Trial notes on a nanobody against a DUF3791 domain-containing protein

The target is a DUF3791 domain-containing protein from Oscillospiraceae.

Target sequence: MDAFEYSESDVLYTQLSLFQKFMKRHSLDKMTALQLFEENEVFEILSDCCESVQLDGDGEILNDIDALLRNNGVTIE

Starting nanobody, numbered sequentially from its first residue: QVQLQESGGGLVQPGGSLRLSCAASGLTSIFYRVSWYRQAPGKERELVATTGSSGSRPQYADSVKGRFTISRDNAKNTVSLQMNSLKPEDTAVYYCNLIQFKGGKNEEYWGQGTQVTVSS

In silico complex, binder last:
Amino acid sequence: MDAFEYSESDVLYTQLSLFQKFMKRHSLDKMTALQLFEENEVFEILSDCCESVQLDGDGEILNDIDALLRNNGVTIE
Amino acid sequence: QVQLQESGGGLVQPGGSLRLSCAASGLTSIFYRVSWYRQAPGKERELVATTGSSGSRPQYADSVKGRFTISRDNAKNTVSLQMNSLKPEDTAVYYCNLIQFKGGKNEEYWGQGTQVTVSS
């Protein structure tokens, strides 16, 4: 595997894909979802751990994000 | 299973410093939070410091702000608590707490605790 397999563009794609799916899962507008991800460091975690995210299914990652947010007091469905 | 190994406790004079460490093994999620709690004899366990989910946004109890610093080394899965300007009221057993977010669930783990004693 190339040393650059998880480039900045791969990180960005992963972040955007999961963000969009999160919005759809919870029927949230973009600004609300963006605030939740920023305040809870979700983009930073995804950037730091992009390799692990690529190996797991998006649904599993979204479930883990939901658990993190609920633990931080966020009310989401 | 996640296991937590605490170290660094001891006896120190007022005004002194100690550095606690908590090493985590067996993590299966990139989403986890580490906190330090303490419990003095006859008192309830209280939150002292917590990392943010990535370690970039730590939070502290008011009683330790400016004196204690929590830091996270993700490469070693280690969280440290640097305790400066220690006071007798900081005397307690200090516990490492880790919550792992996996499979849509919270999995909570505790260390066995390390004694910190501040006395002249």
């Amino acid at each position: 595997m190339d040393a650059f397999e998880y480039s900045e563009s791969d990180v960005l794609y992963t972040q955007l894909s999961l963000f969009q799916k999160f919005m759809k899962r919870h029927s949230l507008d973009k600004m609300t979802a963006l605030q939740l991800f920023e305040e809870n460091e979700v983009f930073e975690i995804l950037s730091d751990c992009c390799e692990s995210v690529q190996l797991d299914g998006d649904g599993e990652i979204l479930n883990d994000i939901d658990a993190l947010l609920r633990n931080n007091g966020v009310t989401i469905e | 299973q996640v296991q937590l190994q605490e170290s660094g406790g001891g006896l120190v004079q007022p005004g002194g410093s100690l550095r606690l460490s908590c090493a985590a093994s067996g993590l299966t999620s990139i989403f986890y939070r580490v906190s330090w709690y303490r419990q003095a004899p006859g008192k309830e366990r209280e939150l002292v410091a917590t990392t943010g989910s990535s370690g970039s946004r730590p939070q502290y109890a008011d009683s330790v702000k400016g004196r204690f610093t929590i830091s996270r080394d993700n490469a070693k899965n280690t969280v440290s608590l640097q305790m400066n300007s220690l006071k007798p009221e900081d005397t307690a057993v200090y516990y490492c707490n880790l919550i792992q977010f996996k499979g849509g669930k919270n999995e909570e783990y505790w260390g066995q605790g390390t004694q910190v004693t501040v006395s002249s």

All structures here are computed models, and every change in binding is a prediction, not a measurement.

Trial 1 makes F31W and R33K, both in CDR1, on the starting design, which serves as the first reference. The double mutant is a better predicted binder and becomes the new reference. Phe31 packs against the target's Ile45, Ile61, Asp64 and Ile65; Trp31 keeps all four and adds Val42, Leu46 and Leu68. Lys33 holds the same hydrogen bonds to the target's Asn71 and Asn72 that Arg33 had. A large aromatic plausibly suits this greasy patch, but the two mutations arrive together, so neither can claim the gain.

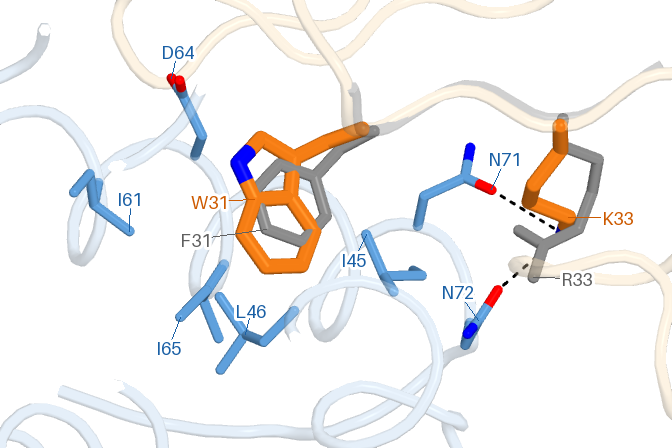
Close-up of F31W and R33K, with the old side chains in gray, the new ones in orange, and the target's Ile45, Leu46, Ile61, Asp64, Ile65, Asn71 and Asn72 in blue. Only one of the repeated predictions is pictured each time, with dashes for its possible hydrogen bonds; only those that persist from model to model count as bonds in the text.

Trial 2 pairs S53T in CDR2 with F101I in CDR3. It is a poorer predicted binder, and the reference stays. In the reference, Ser53 makes a backbone hydrogen bond to the target's Glu41 and packs on Leu68, while Phe101 sits against Ala67, Leu68 and Asn71. The model of the variant is too uncertain to show what replaces these contacts. Isoleucine lacks the aromatic ring of phenylalanine, which may matter, though the threonine could share the blame.

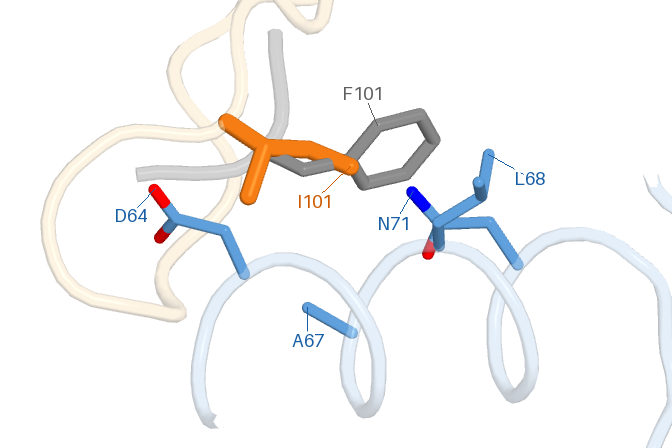
Close-up of F101I from trial 2, with the target's Asp64, Ala67, Leu68 and Asn71.

Trial 3 tests F101V alone. This too is a poorer predicted binder, so the reference is kept. Phe101 again starts from its packing on the target's Ala67, Leu68 and Asn71, and the valine model is not reliable enough to read contacts from. With no second mutation involved, the loss belongs to position 101. The likely reason is that valine is smaller than phenylalanine and has no ring, leaving less surface to cover this patch.

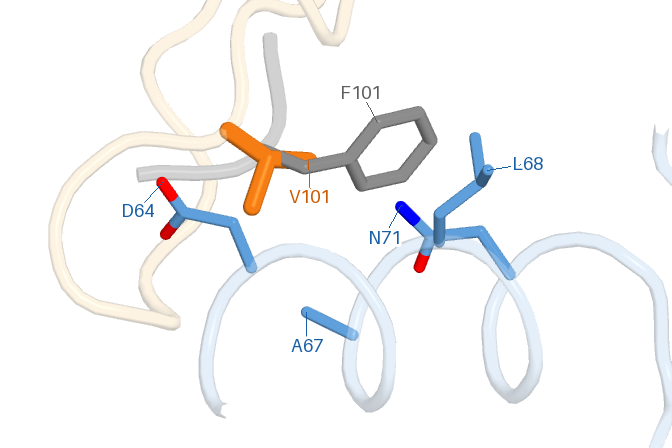
Close-up of F101V, with the target's Asp64, Ala67, Leu68 and Asn71.

Trial 4 combines R57P in CDR2 with G103H in CDR3. The result is a far poorer predicted binder and is not carried forward. Arg57 uses its side chain to hydrogen-bond to the backbone of the target's Glu38 and Glu39, packs on Glu39 and Glu41, and makes a backbone hydrogen bond to Glu41. Gly103 contributes a backbone hydrogen bond to Asp64. The variant's placement is unclear, but proline has neither charge nor a side chain able to hydrogen-bond, which probably suits this acidic stretch badly. The share due to G103H is unknown.

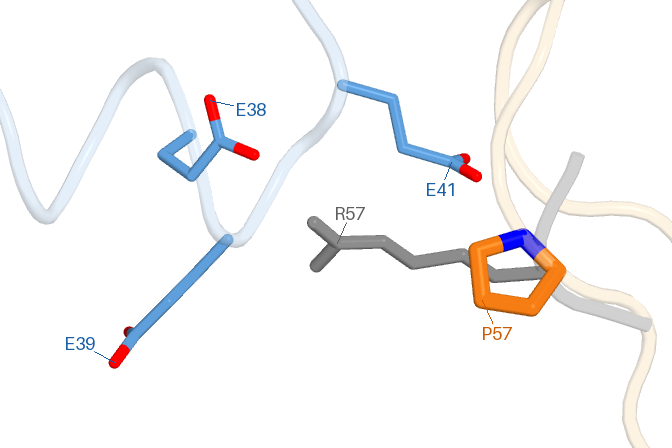
Close-up of R57P, laid onto the earlier design's pose, with the target's Glu38, Glu39 and Glu41.

Trial 5 brings W31F in CDR1 together with S56K in CDR2. The pair is a better predicted binder and becomes the reference, with Lys33 retained. Phe31 returns to the target's Ile45, Ile61, Asp64 and Ile65, giving up the tryptophan's contacts with Val42, Leu46 and Leu68. Ser56 had hydrogen bonds to Glu41 and Glu44; Lys56 instead forms a salt bridge with Asp48. Nearby, Arg57 gains a salt bridge with Glu44 and loses its backbone hydrogen bond to Glu41. Added positive charge beside acidic residues is a reasonable explanation, but the trial does not separate it from the change at 31.

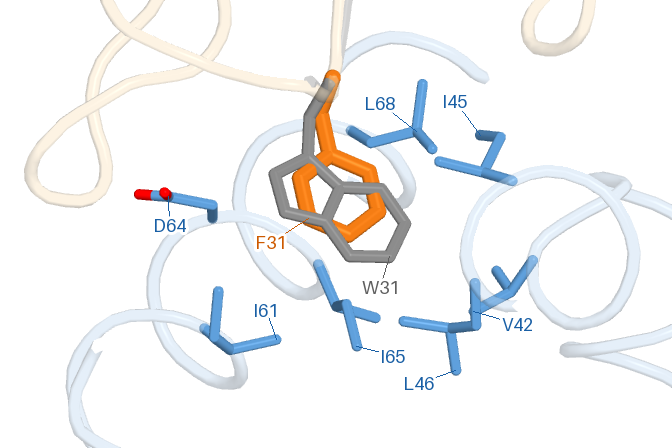
Close-up of W31F, with the target's Val42, Ile45, Leu46, Ile61, Asp64, Ile65 and Leu68.

Trial 6 carries R57H and G103Y. It is a far poorer predicted binder, and the reference stands. Arg57 now forms salt bridges with the target's Glu38 and Glu44, hydrogen-bonds to the backbone of Glu38 and packs on Glu41; Gly103 keeps its backbone hydrogen bond to Asp64. No trustworthy contacts can be read for the variant. Histidine is shorter than arginine and mostly uncharged at neutral pH, so it may be a weak partner for these glutamates, though G103Y may also contribute.

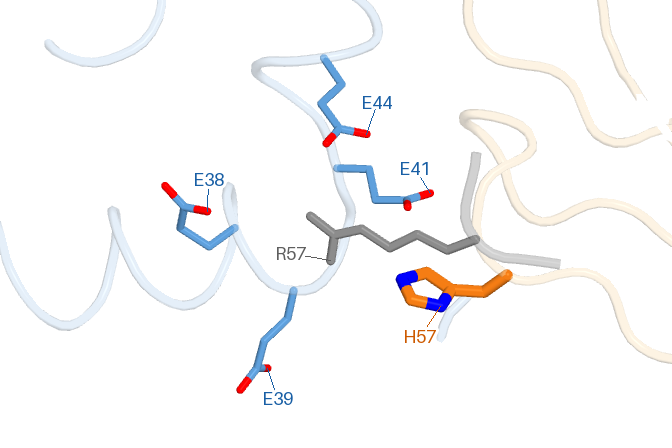
Close-up of R57H, with the target's Glu38, Glu39, Glu41 and Glu44.

Trial 7 tries F31V with S53Y. The design is a far poorer predicted binder and is set aside. Val31 still packs on the target's Ile45 and Asp64 and picks up Leu68, but loses Ile61 and Ile65. Tyr53 keeps the contacts of Ser53 with Glu41 and Leu68, then adds packing on Ile45 and Asn72 and a hydrogen bond to Asn72. Asn106 also gains a hydrogen bond to Asn71. Against that, Lys33 loses its hydrogen bonds to Asn71 and Asn72, and Gly104 its backbone hydrogen bond to Asp64. The tyrosine's extra contacts evidently do not compensate in the prediction; the smaller, ring-free valine may be part of the reason.

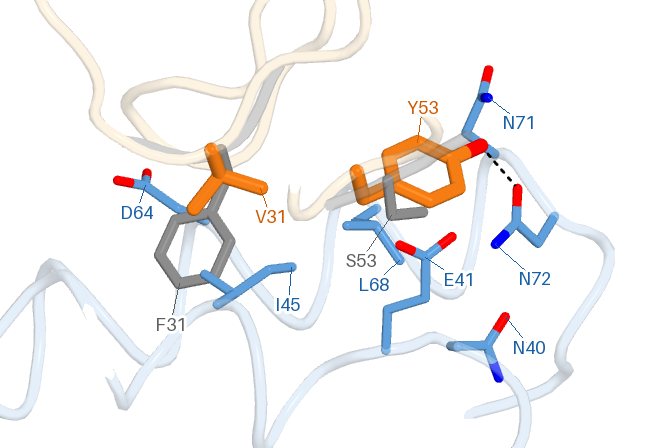
Close-up of S53Y and F31V, with the target's Asn40, Glu41, Ile45, Asp64, Leu68, Asn71 and Asn72.

Trial 8 makes a single mutation, S29K, in CDR1. It is a poorer predicted binder, so the reference is unchanged. Ser29 only grazes the target's Asp64, whereas Lys29 forms salt bridges with Glu60 and Asp64, and Arg57 gains one with Glu41. Yet Phe31 loses Ile61, Lys33 loses its hydrogen bond to Asn71, and Ser53 no longer packs on Glu41. The charges are well matched, so the cost may lie in these disturbed neighbors.

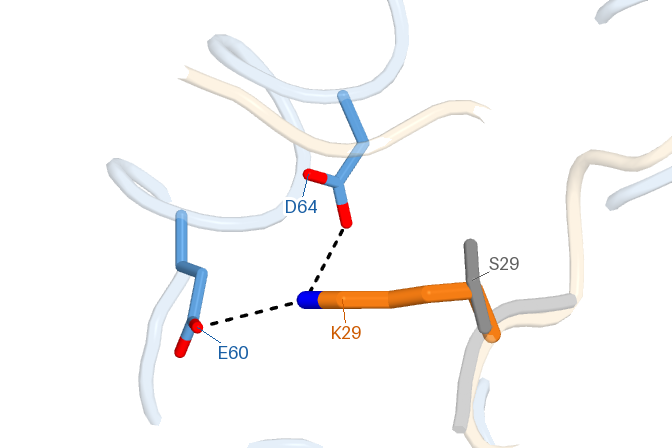
Close-up of S29K, with the target's Glu60 and Asp64.

Trial 9 places G104Q and K105I side by side in CDR3. This is a poorer predicted binder and goes no further. Gly104 gives up its backbone hydrogen bond to the target's Asp64, and Gln104 hydrogen-bonds to Arg70 instead. Position 105 merely grazes Ala67 before and after. The binder's Lys102 gains a salt bridge with Asp64, while Lys33 loses Asn71 and Ser53 loses its packing on Glu41. The new polar contacts seem not to repay the lost ones, and the two mutations cannot be told apart.

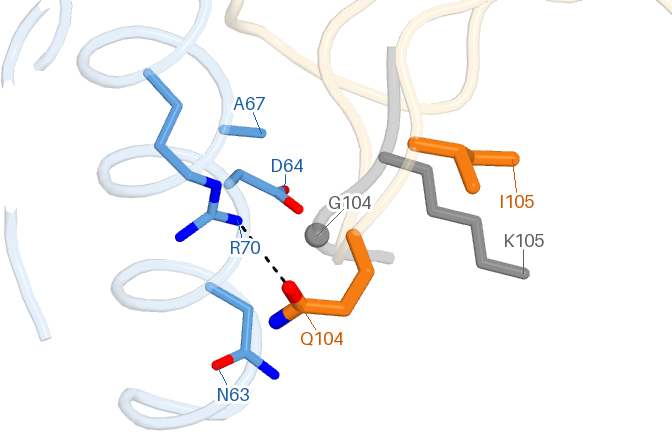
Close-up of G104Q and K105I, with the target's Asn63, Asp64, Ala67 and Arg70.

Trial 10 joins G104R to N106D, also in CDR3. Predicted binding is about the same, and the reference is retained. The backbone hydrogen bond from Gly104 to the target's Asp64 disappears, and Arg104 lies near Arg70, a like charge. In exchange, Asp106 hydrogen-bonds to Asn71, where Asn106 only brushed Ala67 and Asn71, and Lys102 gains a salt bridge with Asp64. Gains and losses may simply offset each other.

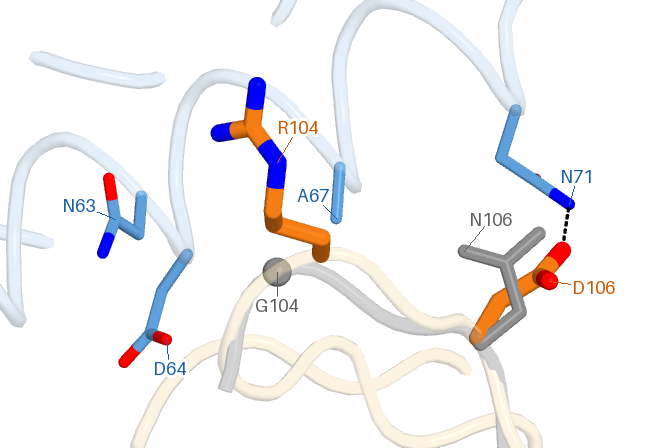
Close-up of G104R and N106D, with the target's Asn63, Asp64, Ala67 and Asn71.

Trial 11 sets S54Y in CDR2 beside F101I in CDR3. The outcome is a far poorer predicted binder, and the reference stays put. Ser54 had hydrogen bonds to the target's Glu41 and Glu44, a backbone hydrogen bond to Glu41 and packing on Glu41; Tyr54 holds no lasting contact with the target. Ile101 packs on Asp64, Ala67 and Leu68 but loses Asn71. Asn106 gains a hydrogen bond to Asn71, while Lys33 loses its own, and Ser53 stops packing on Glu41 and Leu68. The bulkier tyrosine may fit poorly where a small serine sat, though F101I could add to the loss.

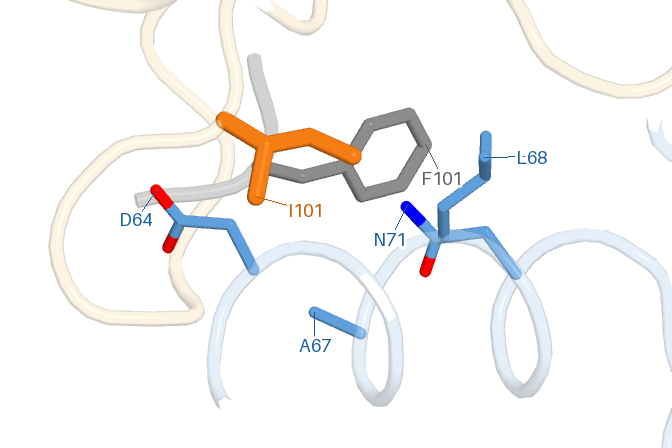
Close-up of F101I from trial 11, with the target's Asp64, Ala67, Leu68 and Asn71.

Trial 12 examines R57T by itself. It is a poorer predicted binder, and the reference remains. Thr57 offers one hydrogen bond to the target's Glu41 in place of the arginine's salt bridges with Glu38 and Glu44, its hydrogen bond to the backbone of Glu38 and its packing on Glu41. Lys56 now packs on Glu44 but loses its salt bridge with Asp48; Lys33 loses Asn71, and Ser53 its packing on Glu41. Removing a positive charge from an acidic surface is the likely reason, and here the mutation stands alone.

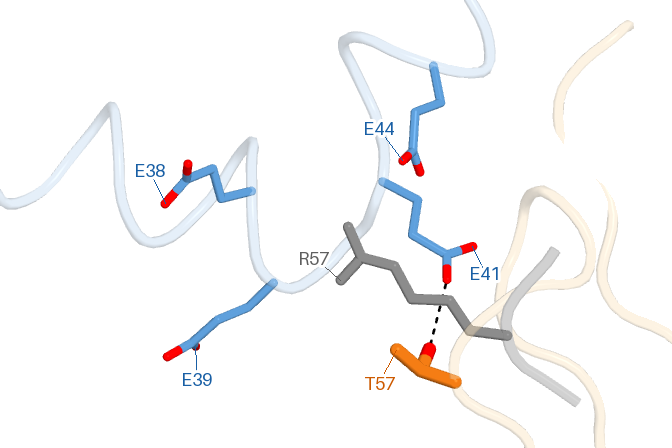
Close-up of R57T, with the target's Glu38, Glu39, Glu41 and Glu44.

Trial 13 couples F101Y with G103R. The pair is a far poorer predicted binder and is dropped. Tyr101 keeps the packing on the target's Ala67, Leu68 and Asn71 and even adds a hydrogen bond to Asn71. Arg103 packs on Asn63, but the backbone hydrogen bond from Gly103 to Asp64 is gone. Arg57 gains a hydrogen bond to the backbone of Glu39 and a salt bridge with Glu41, and Asn106 gains a hydrogen bond to Asn71. Phe31 loses Ile61, and Lys33 loses both asparagines. The contacts at 101 do not account for the drop; the bulk of Arg103 may, but this trial cannot prove it.

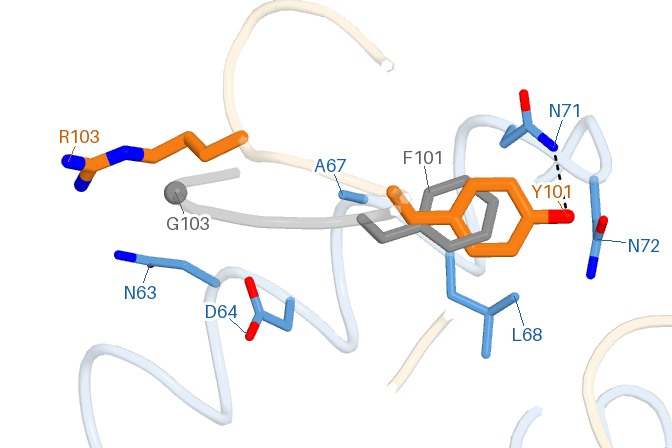
Close-up of F101Y and G103R, with the target's Asn63, Asp64, Ala67, Leu68, Asn71 and Asn72.

Trial 14 introduces I30T in CDR1 and I99V in CDR3. It is a far poorer predicted binder, leaving the reference in place. Ile30 packs on the target's Ile45 and Cys49, whereas Ile99 only brushes Asn71. The variant's model gives no dependable contacts. Threonine is more polar than isoleucine and may suit this hydrophobic spot less well, but the effect of I99V is not separated.

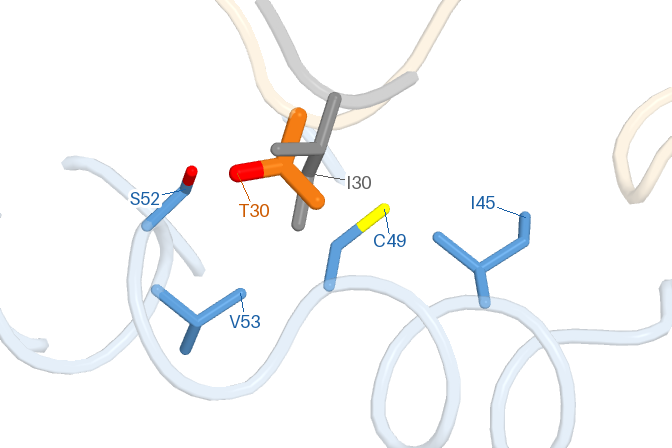
Close-up of I30T, with the target's Ile45, Cys49, Ser52 and Val53.

Trial 15 makes G55N in CDR2. The mutant is a poorer predicted binder and is not adopted. Gly55 scarcely meets the target's Glu41, and Asn55 has no stable contact at all. Lys56 gains packing on Glu44, and Arg57 gains a backbone hydrogen bond to Glu41. These contacts do not explain the decline.

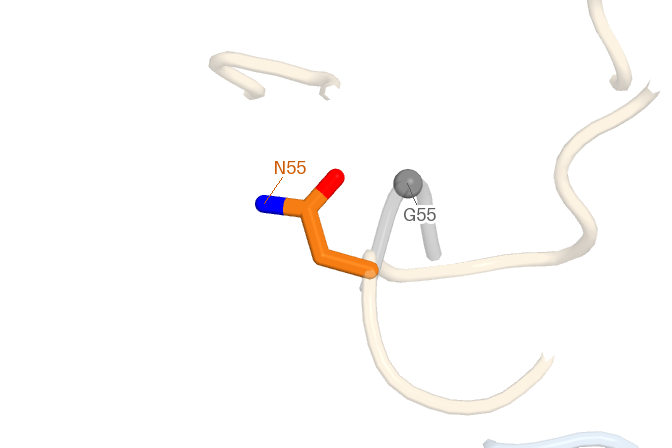
Close-up of G55N, where no target residue is close enough to be drawn.

Trial 16 returns to position 31 with F31V, now alongside S54T. It is a far poorer predicted binder, and the reference holds. Phe31 packs on the target's Ile45, Ile61, Asp64 and Ile65; Ser54 hydrogen-bonds to Glu41 and Glu44, makes a backbone hydrogen bond to Glu41 and packs on it. How the variant sits is uncertain. Valine's smaller size and missing ring again offer a plausible reason, with S54T as a possible accomplice.

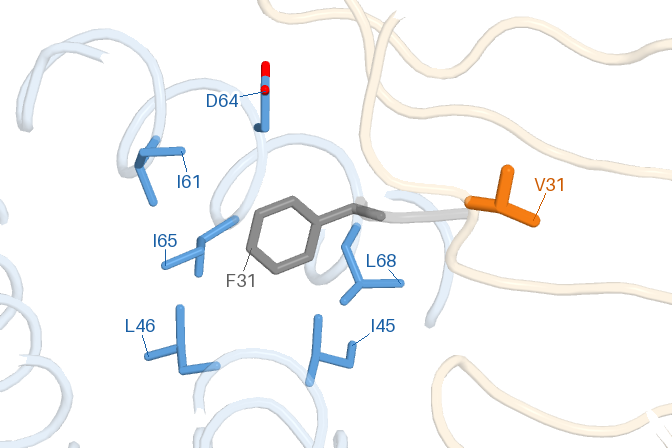
Close-up of F31V, laid onto the earlier design's pose, with the target's Ile45, Leu46, Ile61, Asp64, Ile65 and Leu68.

Trial 17 tests G52L, a lone mutation in CDR2. It is a better predicted binder and becomes the reference. Gly52 just touches the target's Glu41, while Leu52 packs on both Asn40 and Glu41. Ile30 also gains Leu46 and Val53, and Phe31 gains Leu46. Some contacts go: Ser53 no longer packs on Glu41 or Leu68, and Ser54 loses its backbone hydrogen bond to Glu41. The added hydrophobic side chain probably buries more surface than it costs.

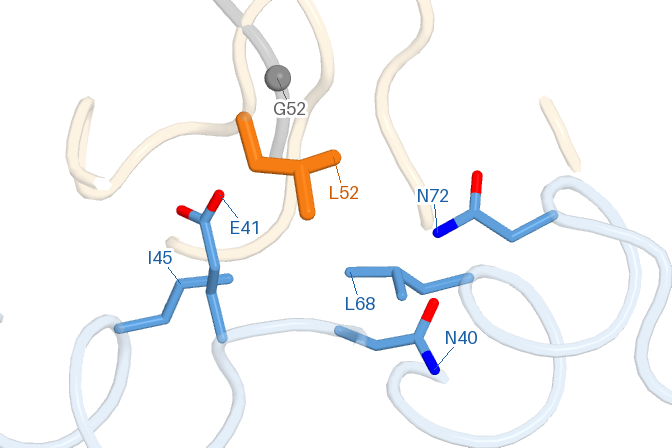
Close-up of G52L, with the target's Asn40, Glu41, Ile45, Leu68 and Asn72.

Trial 18 applies L52N and S53I together. The result is a far poorer predicted binder, and the reference is kept. Leu52 had packed on the target's Asn40 and Glu41, and Ser53 had only skimmed Ile45. The new contacts cannot be read with confidence. Asparagine is polar and lacks leucine's greasy bulk, which may cost packing, but S53I is an equally open suspect.

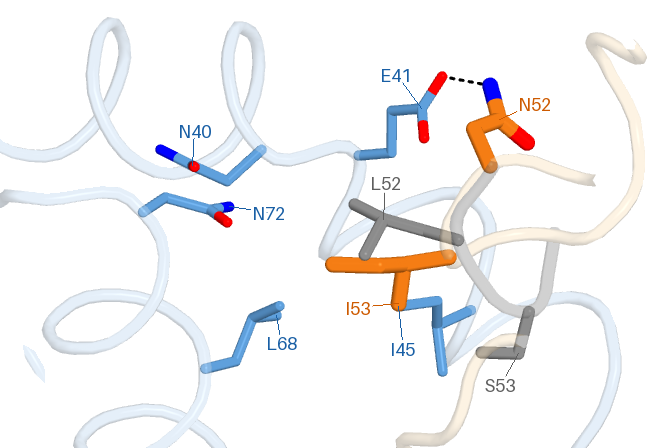
Close-up of L52N and S53I, with the target's Asn40, Glu41, Ile45, Leu68 and Asn72.

Trial 19 makes F31K alone. It is a far poorer predicted binder, so the reference does not change. Phe31 by now packs on the target's Ile45, Leu46, Ile61, Asp64, Ile65 and Leu68. The lysine variant has no dependable placement. A charged side chain without a ring is probably a poor match for a mostly hydrophobic patch, even with Asp64 at its edge.

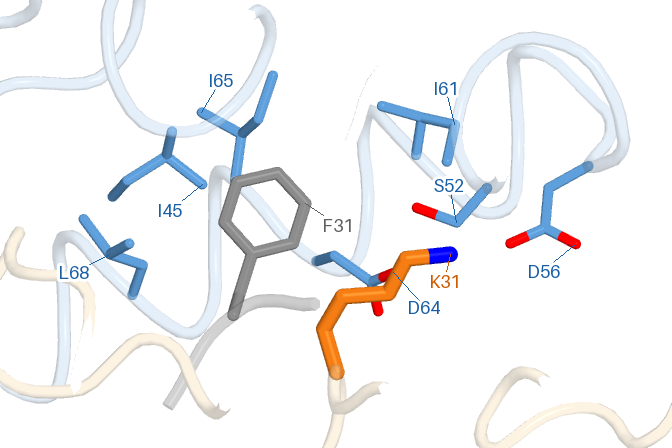
Close-up of F31K, with the target's Ile45, Ser52, Asp56, Ile61, Asp64, Ile65 and Leu68.

The best design is therefore the one from trial 17. It differs from the start by R33K, G52L and S56K, with position 31 back to phenylalanine, and it is a far better predicted binder than the start. Its modelled interface earns only moderate confidence.

Best design: QVQLQESGGGLVQPGGSLRLSCAASGLTSIFYKVSWYRQAPGKERELVATTLSSGKRPQYADSVKGRFTISRDNAKNTVSLQMNSLKPEDTAVYYCNLIQFKGGKNEEYWGQGTQVTVSS

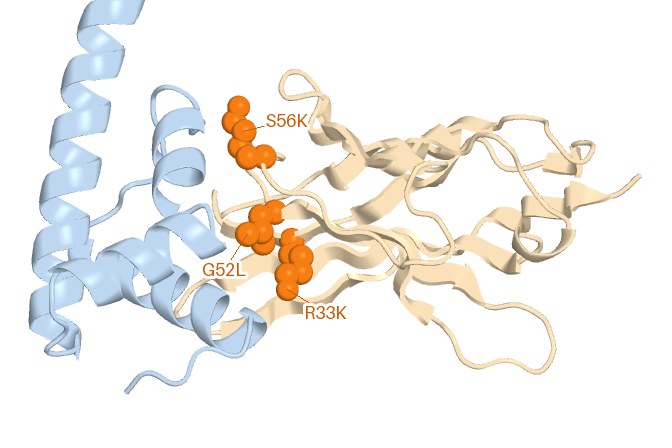
The whole final complex, with the target in pale blue, the binder in pale orange, and the side chains that differ from the start as orange spheres.

What the predictions favor on this target is a hydrophobic center flanked by positive charge. Position 31 wants a large aromatic to cover the target's Ile45, Ile61 and Ile65: phenylalanine and tryptophan both appear in improved designs, lysine alone fails badly in the prediction, and valine does so in two pairs. Position 101 favors phenylalanine against Ala67, Leu68 and Asn71; valine alone is poorer, isoleucine is poorer in both its pairs, and tyrosine remains unresolved. Ile30 is best kept hydrophobic, though its only test came with a second mutation. Leucine at 52 helps on its own.

Position 57 calls for arginine facing Glu38, Glu41 and Glu44, since threonine alone is poorer and proline and histidine fare far worse in pairs. Lysine at 56 suits the same acidic surface, and lysine at 33 keeps the hydrogen bonds to Asn71 and Asn72, but both arrived with other mutations, so their own worth is unproven. Positive charge is not welcome everywhere, as S29K shows.

Small residues seem safest at 53, 54 and 103: every replacement there is predicted to be poorer, though always in company. Gly55 is also better left alone. Position 104 looks more forgiving, since arginine there, paired with N106D, leaves the prediction about level. Above all, a new contact is worth little if it disturbs Phe31, Lys33 or the CDR2 contacts around it.